# Designing a minibinder for streptothricin hydrolase

The target was a bacterial streptothricin hydrolase.

Target sequence: MKQPSSALLCIDLQREYFEAGRPLRVPDGASALANSLKLLEAARKIEIPVVHIRHVSLKPGAVTFAPGSRYLEFADEVSSREGEPIITKTKPGAFYDTDLDVYLRSRNIARLYLCGLLSFMCVDTTAREAHARGYEVVFVSDATAALPIGDLSADVVHQVVCAIQGWMFSTVLRTDDAITLLTGELK

Starting binder sequence: MTIEEKVNEVLNNTAMKIAQEAGSIDVVKEDLPKFYDALRAEAPTLSGEDAFEFMDIAMDWLEEMRNQ

Predicted structure:
């Protein structure tokens, strides 16, 4: 039985989320970044498509994700390579008003591995958009991360997102299990 | 926790409050007075020397964001 053709989506792994002094810096960002790098290395090694999603704010006076800001750049660890498209978005979902669906369909992609930030926002929205479009989604729980919301800790927010994802939208796996599934596609 | 880390904690909490109220994760320059108010409110919880360092870092941050 043929395995589905897969792609890795690296979502919003931008300096804005990682650097000290940025207002939306992610508390567990380093861990999610390290796991995203593991996924990226695995994807590159077996030569599946990698797509880098970049968020930009078009709001007048933008502070976070401001056009032209160095904080729009990807973290060095997960910099794009030639042949890995960069898709820029201005809304939470990576499919909305972008070429992502056209790109994935042109390569007969049926399964998406998602890593990046934020688990409860851009990653969650993209996962649900992909599910609605008929893609099989692998939500890589420890290669994504959240922010606290009110009195809810980042950990609680993240756990709820993963529970909902696994219930209705995605297969939720940790990085090592996702890599095992991904590399099984060569068999 | 360093004083710089305390400033960052206030920044993060404030950014998330703004996001919830605005229905957006984007922070804009119009939001900066809210950051000033949150930072100023935190300073009295610190000792005198720490409070001065806190506000020095906070005001440098606000200047940087205004000039972006």
């Amino acid at each position: 039985m043929k395995q589905p053709s897969s792609a890795l989506l690296c979502i919003d792994l931008q300096r804005e989320y990682f650097e000290a002094g940025r207002p939306l810096r992610v508390p567990d960002g380093a861990s999610a970044l390290a796991n995203s790098l593991k996924l990226l290395e695995a994807a590159r090694k077996i030569e599946i498509p990698v797509v880098h999603i970049r968020h930009v704010s078009l709001k007048p006076g933008a502070v976070t994700f401001a056009p032209g800001s160095r904080y729009l750049e990807f973290a060095d660890e997960v910099s794009s390579r030639e042949g890995e498209p960069i898709i820029t978005k201005t809304k939470p979902g990576a499919f909305y008003d972008t070429d992502l669906d056209v790109y994935l369909r042109s390569r007969n992609i049926a399964r998406l591995y998602l890593c990046g930030l934020l688990s409860f926002m851009c990653v969650d929205t993209t996962a649900r958009e992909a599910h609605a479009r008929g893609y099989e989604v692998v939500f890589v729980s420890d290669a994504t991360a959240a922010l606290p919301i009110g009195d809810l800790s980042a950990d609680v927010v993240h756990q709820v997102v993963c529970a909902i994802q696994g219930w209705m939208f995605s297969t939720v796996l940790r990085t090592d299990d996702a890599i095992t599934l991904l590399t099984g596609e060569l068999k | 926790m360093t004083i710089e880390e305390k400033v960052n904690e206030v920044l993060n909490n404030t950014a998330m409050k703004i996001a919830q109220e605005a229905g957006s994760i984007d922070v804009v320059k119009e939001d900066l007075p809210k950051f000033y108010d949150a930072l100023r409110a935190e300073a009295p919880t610190l000792s005198g020397e720490d409070a001065f360092e806190f506000m020095d870092i906070a005001m440098d941050w606000l200047e940087e964001m205004r000039n972006q």

Every structure and binding outcome described here was computed, and none was measured.

## 1. N12D and Q20M

The first candidate altered the binder's first helix, where Asn12 hydrogen-bonded to the backbone of target Pro23 and Gln20 only grazed target Ile149. It was predicted to bind far more weakly than the starting design.

No reliable pose emerged. Asparagine can donate a hydrogen bond to a backbone carbonyl and charged aspartate cannot, which may explain the loss, although Q20M could have contributed.

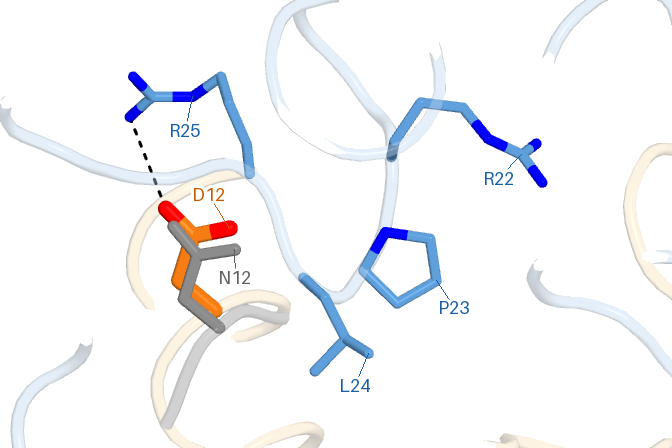
Binder replacement N12D near target Arg22, Pro23, Leu24 and Arg25, with the old side chain gray, the new one orange and target residues blue. Each close-up shows one of several predicted models, with close polar atoms joined by dashes; the text counts only contacts that most of the models share.

## 2. Q20K and V27T

Alongside Gln20, with its marginal contact, this candidate changed Val27 in the binder's loop between the first and second helices. Val27 packed against target Val63 and Thr64 and formed backbone hydrogen bonds with both. Predicted binding was greatly reduced.

The binder could not be placed with confidence. Threonine has valine's shape but exchanges a methyl for a hydroxyl, which may be costly to bury here. Lysine also brought a charge near the nonpolar target Ile149, so either replacement could have been responsible.

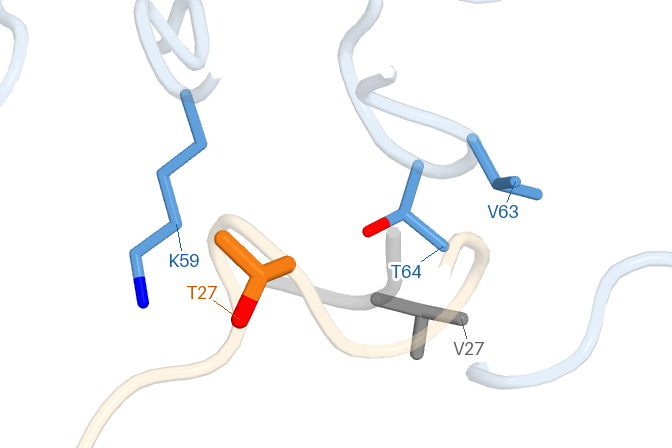
V27T near target Lys59, Val63 and Thr64, with the candidate overlaid on the earlier pose.

## 3. S24T and F35R

Binder Ser24, in the loop, hydrogen-bonded to target Lys59, while Phe35, in the second helix, rested against target Pro23. Replacing both was predicted to be severely damaging.

The pose was too uncertain to read. Threonine retains a hydroxyl, though its branch can constrain a loop. Arginine was the more drastic change, putting a charge where a nonpolar side chain may have supported the binder's fold.

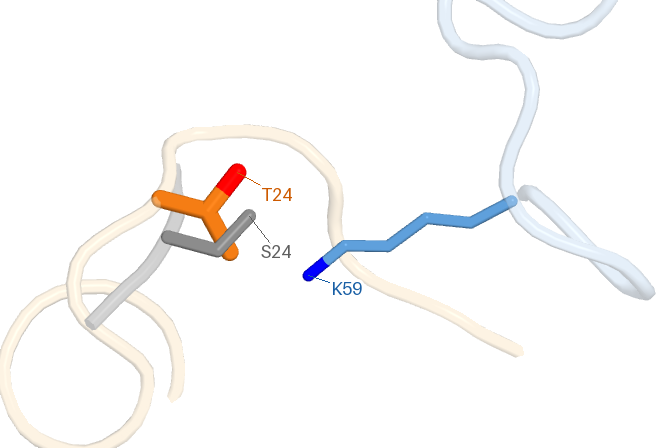
Binder replacement S24T beside target Lys59.

## 4. N8G and L11K

Both positions lay in the binder's first helix, where Asn8 brushed target Gly21 and Leu11 lightly touched target Gly21 and Pro23. The candidate was predicted to bind much worse than the running best.

It yielded no trustworthy arrangement, and such faint original contacts hardly explain the loss. Glycine tends to destabilize helices, and lysine is a poor substitute for a partly buried leucine, so the helix itself may have suffered.

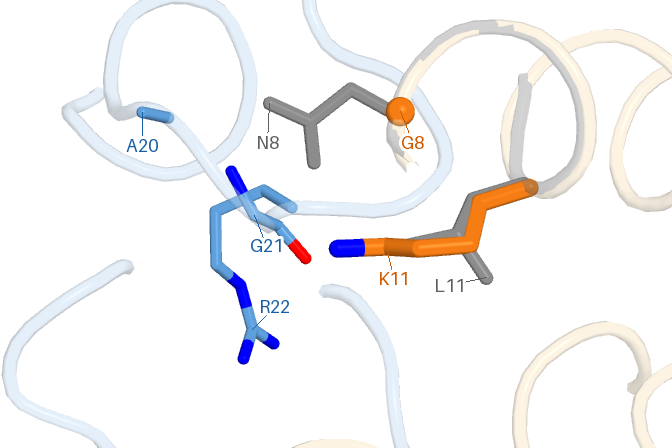
L11K and N8G near target Ala20, Gly21 and Arg22, superimposed on the earlier pose.

## 5. M16K and F35A

Met16, in the binder's first helix, packed against target Phe120 and Leu147, and binder Phe35 lay on target Pro23. With both replaced, predicted binding fell sharply.

No dependable pose was found. Lysine resembles methionine in length and flexibility, but its charge probably suited this hydrophobic patch poorly. Alanine removed most of the bulk at position 35, possibly leaving a cavity.

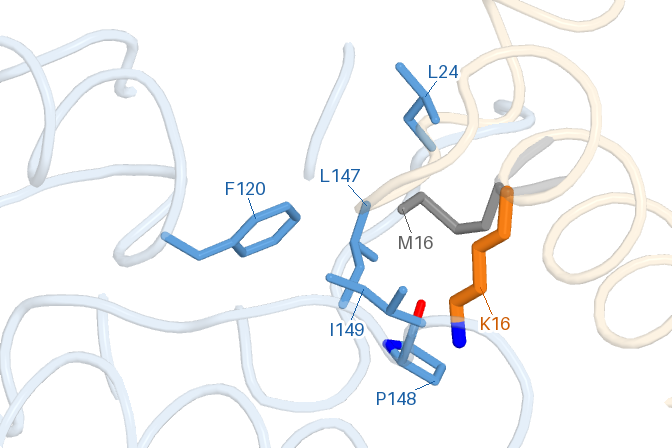
M16K near target Leu24, Phe120, Leu147, Pro148 and Ile149, overlaid on the earlier pose.

## 6. N8T and Q20F

This candidate changed two peripheral residues of the binder's first helix: Asn8, which skimmed target Gly21, and Gln20, which skimmed target Ile149. It was predicted to bind more weakly.

Phe20 packed against target Ile149, while Thr8 made no lasting contact. The added hydrophobic packing was thus not enough to improve the pair. Threonine's branched side chain is less suited to helices, which may have offset any gain.

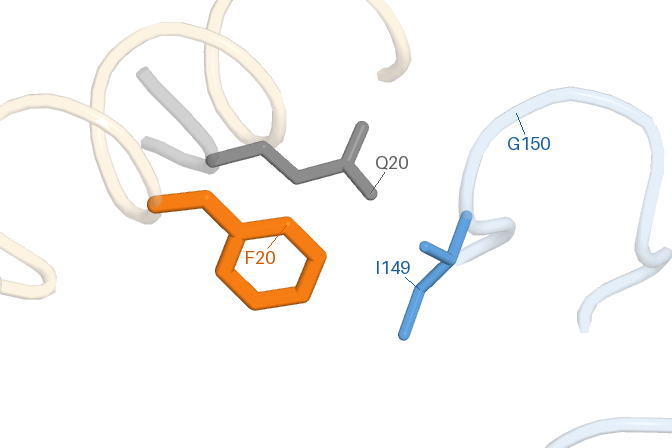
Binder replacement Q20F beside target Ile149 and Gly150.

## 7. D26V, V27T and K29L

Binder Asp26 hydrogen-bonded to target His55 and Ser57 and packed against Ser57 and Lys59. Its neighbor Val27 paired with the backbone of target Val63 and Thr64. Lys29, at the start of the binder's second helix, made a backbone hydrogen bond with target Gly61 and touched Gly61 and Val63. Together, the replacements were predicted to be highly damaging.

The complex had no well-defined pose. Valine cannot reproduce aspartate's side-chain hydrogen bonds, a plausible cause. V27T had now appeared in two heavy predicted losses, though never alone.

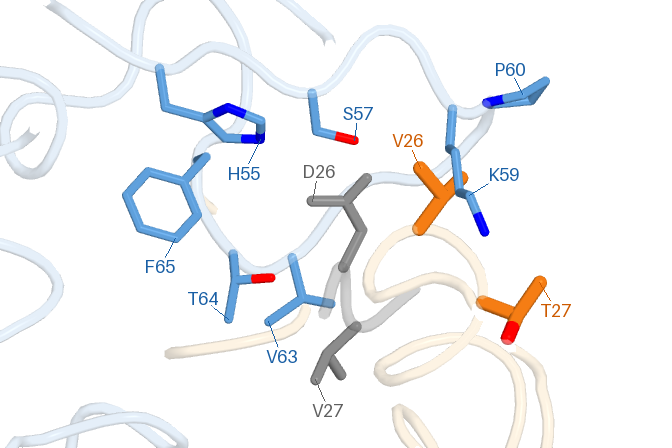
D26V and V27T laid onto the earlier pose, near target His55, Ser57, Lys59, Val63 and Thr64.

## 8. K6R and F52K

Neither Lys6, in the binder's first helix, nor Phe52, in its third, made steady contact with the target. The candidate was predicted to bind more tightly and became the running best, so both replacements were carried forward.

The new residues also stayed clear of the target, and binder Asp26 lost its hydrogen bond to target His55. The contacts did not explain the gain. An indirect effect on the binder's helices was possible, for instance if lysine suited an exposed position better than phenylalanine.

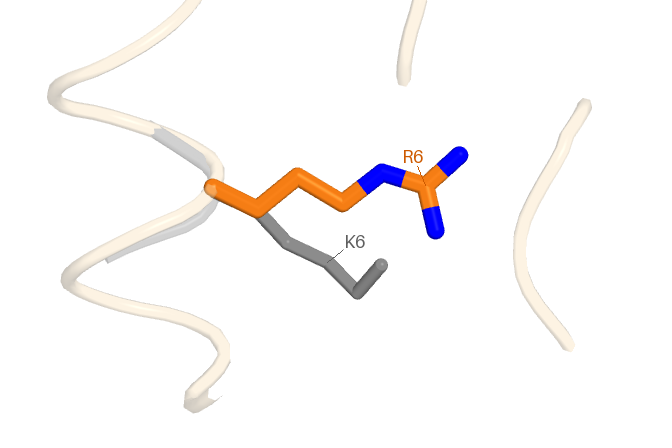
Binder replacement K6R, with no target residue close enough to be drawn.

## 9. A15K, V28L and M65Y

In the running best, Ala15 of the first helix packed against target Pro23 and Leu24. Binder Val28, in the loop, lay against target Lys59, Gly61 and Ala62, and Met65, in the third helix, touched target Val63. Enlarging all three greatly reduced predicted binding.

Lys15 lost target Pro23, and Leu28 lost target Lys59. Tyr65 kept target Val63, reached Gly21 and Pro23, and hydrogen-bonded to the Gly21 backbone. Binder Asp26 gained a salt bridge with target Lys59, but binder Asn12 and Trp61 lost their hydrogen bonds to the target backbone. The extra bulk probably shifted the binder, so that new contacts came at the expense of established ones.

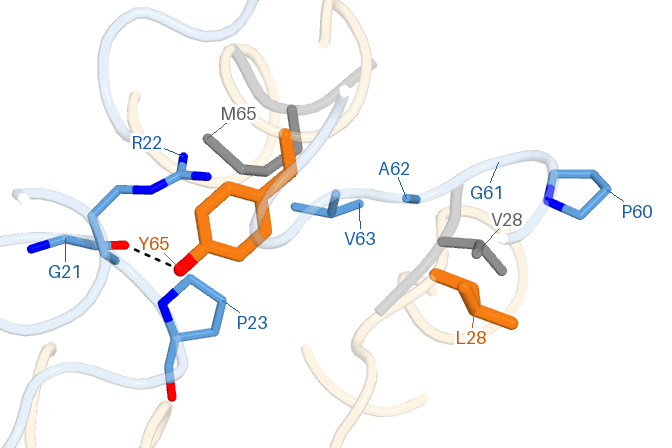
V28L and M65Y with target Gly21, Arg22, Pro23, Gly61, Ala62 and Val63.

## 10. L11H, N12E and V27I

Binder Leu11 lay at the fringe of target Gly21 and Pro23, Asn12 bonded to the Pro23 backbone, and Val27 ran alongside target Val63 and Thr64. This combination was predicted to bind worse than the running best.

His11 and Ile27 preserved their predecessors' contacts. Glu12 exchanged the backbone hydrogen bond for a salt bridge with target Arg25, while binder Trp61 lost its bond to target Gly21 and its packing on Pro23. A salt bridge, which competes with water, may have been poor compensation for these losses.

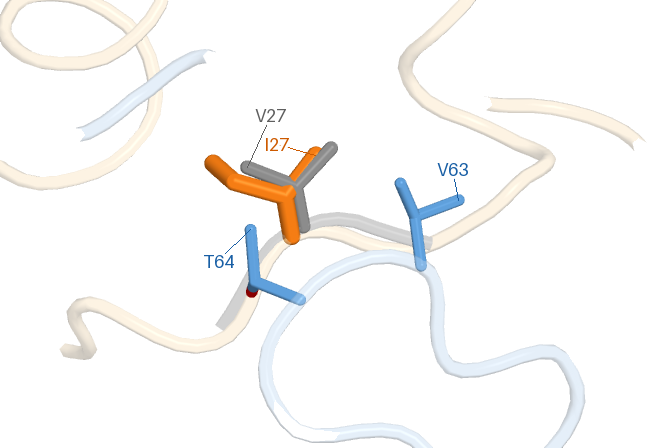
Binder replacement V27I beside target Val63 and Thr64.

## 11. D26K and V28I

In the binder's loop, Asp26 hydrogen-bonded to target Ser57 and lay against Lys59, while Val28 contacted target Lys59, Gly61 and Ala62. The prediction was for much weaker binding.

Lys26 still touched target Ser57 and Lys59 but made no hydrogen bond, and Ile28 lost target Ala62. Placing a positive charge beside target Lys59 was probably unfavorable. Like leucine before it, isoleucine may also have been too large for position 28.

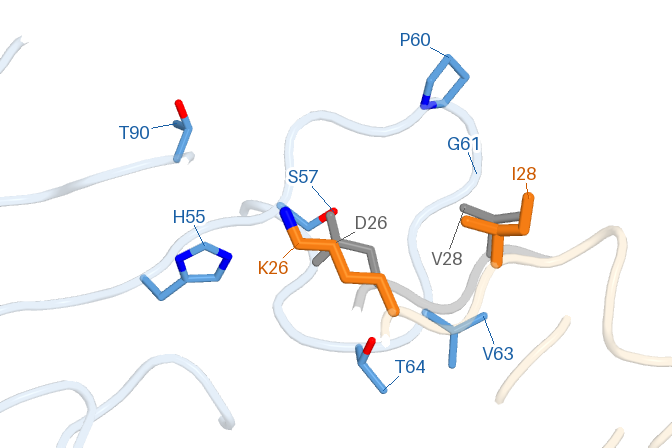
D26K and V28I near target His55, Ser57, Pro60, Gly61 and Val63.

## 12. V28T, F35L and R40K

Binder Val28 sat against target Lys59, Gly61 and Ala62. In the binder's second helix, Phe35 touched target Pro23 and Arg40 had no steady target contact. Predicted binding was greatly improved, and all three replacements passed into the new running best.

Thr28 kept valine's contacts, while Leu35 and Lys40 stood clear of the target. Binder Asn8 gained hydrogen bonds to the backbone of target Gly21 and Arg22, and binder Leu11 settled against Gly21. Binder Trp61 gave up its bond to Gly21 and its packing on Pro23, and Val27 its packing on Val63.

Leucine, smaller than phenylalanine yet still substantial and nonpolar, may have let the first helix sit closer to the target. Threonine offered valine's shape with added polarity. No replacement could be credited individually.

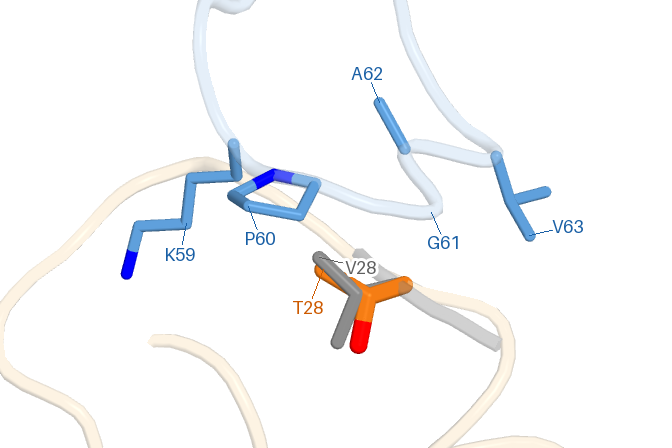
Binder replacement V28T beside target Lys59, Gly61 and Ala62.

## 13. A15R, T28D and K29V

Binder Ala15 rested on target Pro23, Thr28 packed against target Lys59, Gly61 and Ala62, and Lys29 shared a backbone hydrogen bond with Gly61. The candidate was predicted to bind far worse than the running best.

Arg15 bonded to the backbone of target Pro23 and also reached Leu24 and Leu147. Asp28 traded its packing for a salt bridge with target Lys59, and Val29 kept the backbone bond. However, binder Asn8, Asn12 and Ser24 lost their hydrogen bonds to target Arg22, Pro23 and Lys59, respectively. As with lysine, a long side chain at position 15 may have displaced Asn12, while Asp28 may have drawn target Lys59 away from Ser24.

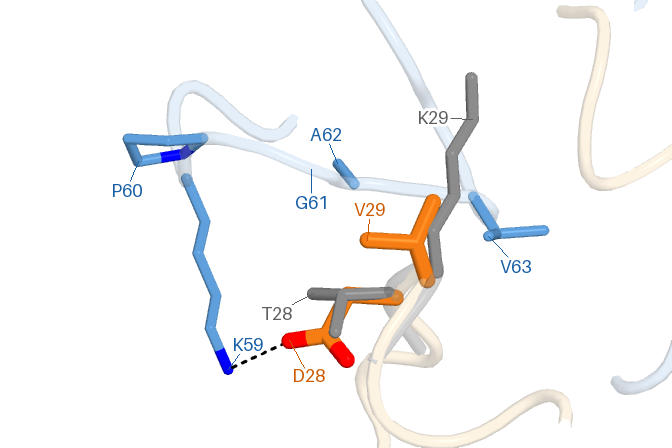
T28D and K29V near target Lys59, Pro60, Gly61, Ala62 and Val63.

## 14. V27L, W61T and Q68G

Binder Val27 made its backbone bonds with target Val63 and Thr64 and packed against Thr64. Trp61, in the binder's third helix, covered target Ala20 and Gly21, and the terminal Gln68 hydrogen-bonded to target Arg22 and the Val63 backbone. These replacements were predicted to be damaging.

Leu27 retained the backbone bonds but packed against target Pro23 instead. Thr61 touched only target Gly21, and Gly68 merely brushed target Ser69. The binder's loop gained some hydrogen bonds, but Asp26 lost target Ser57 and Ile25 lost target Met121. Shrinking the side chains at 61 and 68 probably weakened the hold of the binder's C-terminal end.

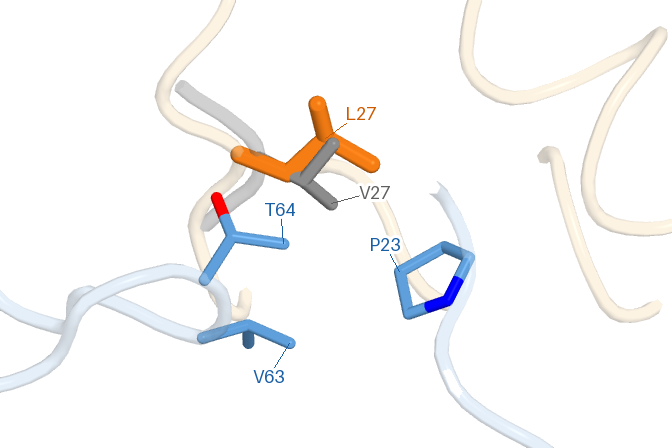
Binder replacement V27L with target Pro23, Val63 and Thr64.

## 15. N12W and L32F

Binder Asn12 now hydrogen-bonded to the backbone of target Pro23 and Arg25, and Leu32, in the second helix, just reached target Val63. With aromatic residues at both positions, predicted binding dropped steeply.

Trp12 packed against target Pro27 without either hydrogen bond, and Phe32 packed against target Val63. Binder Ser24 lost its bond to target Lys59, and Ile25 left target His55 and Met121. The large rings probably pushed the binder out of register, sacrificing specific interactions for new packing.

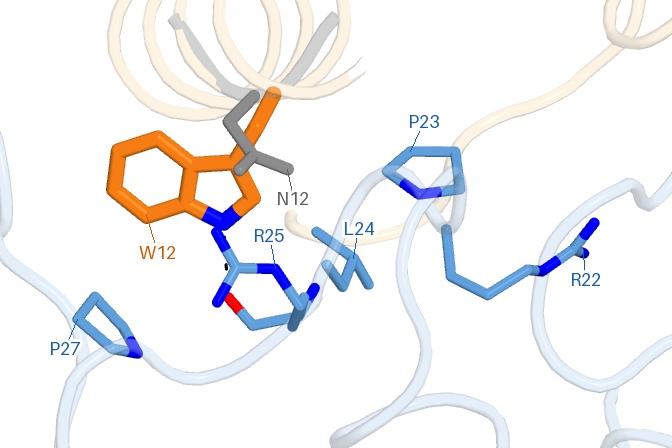
N12W near target Arg22, Pro23, Leu24, Arg25 and Pro27, with the previous binder overlaid on the new pose.

## The resulting design

Candidate 12 was the best overall, carrying K6R, V28T, F35L, R40K and F52K. It had a confidently modelled interface and was predicted to bind far more tightly than the starting design.

Final binder sequence: MTIEERVNEVLNNTAMKIAQEAGSIDVTKEDLPKLYDALKAEAPTLSGEDAKEFMDIAMDWLEEMRNQ

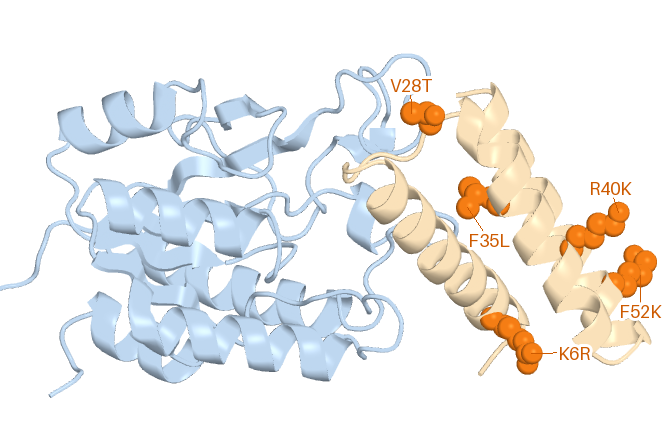
The final complex, with the target pale blue, the binder pale orange and side chains that differ from the start as orange spheres.

## What the predictions favored

The target offered mostly loops with accessible backbone. Against target Gly21 to Arg25, the predictions favored neutral amides at binder positions 8 and 12, leucine at 11 and a small residue at 15. Hydrophobic binder Met16 covered target Phe120 and Leu147, and Ile25 covered target His55 and Met121.

The binder's loop was best served by compact residues: Ser24 bonding to target Lys59, Asp26 bonding to Ser57, nonpolar Val27, and a valine-sized residue such as threonine at 28. The backbone at binder positions 27 and 29 paired with target Val63, Thr64 and Gly61. Binder Trp61 and Met65 added packing, Gln68 bonded to target Arg22 and Val63, and Glu64, never varied, bonded to target Tyr71. Binder position 35 appeared to need nonpolar bulk rather than a target contact.

Because replacements always came in groups, these preferences remained inferences. The predictions argued against charge or bulk at binder positions 12 and 15, charge at 16, loss of the aspartate at 26, larger residues at 28, and new salt bridges or aromatic contacts gained at the cost of hydrogen bonds to the target's backbone.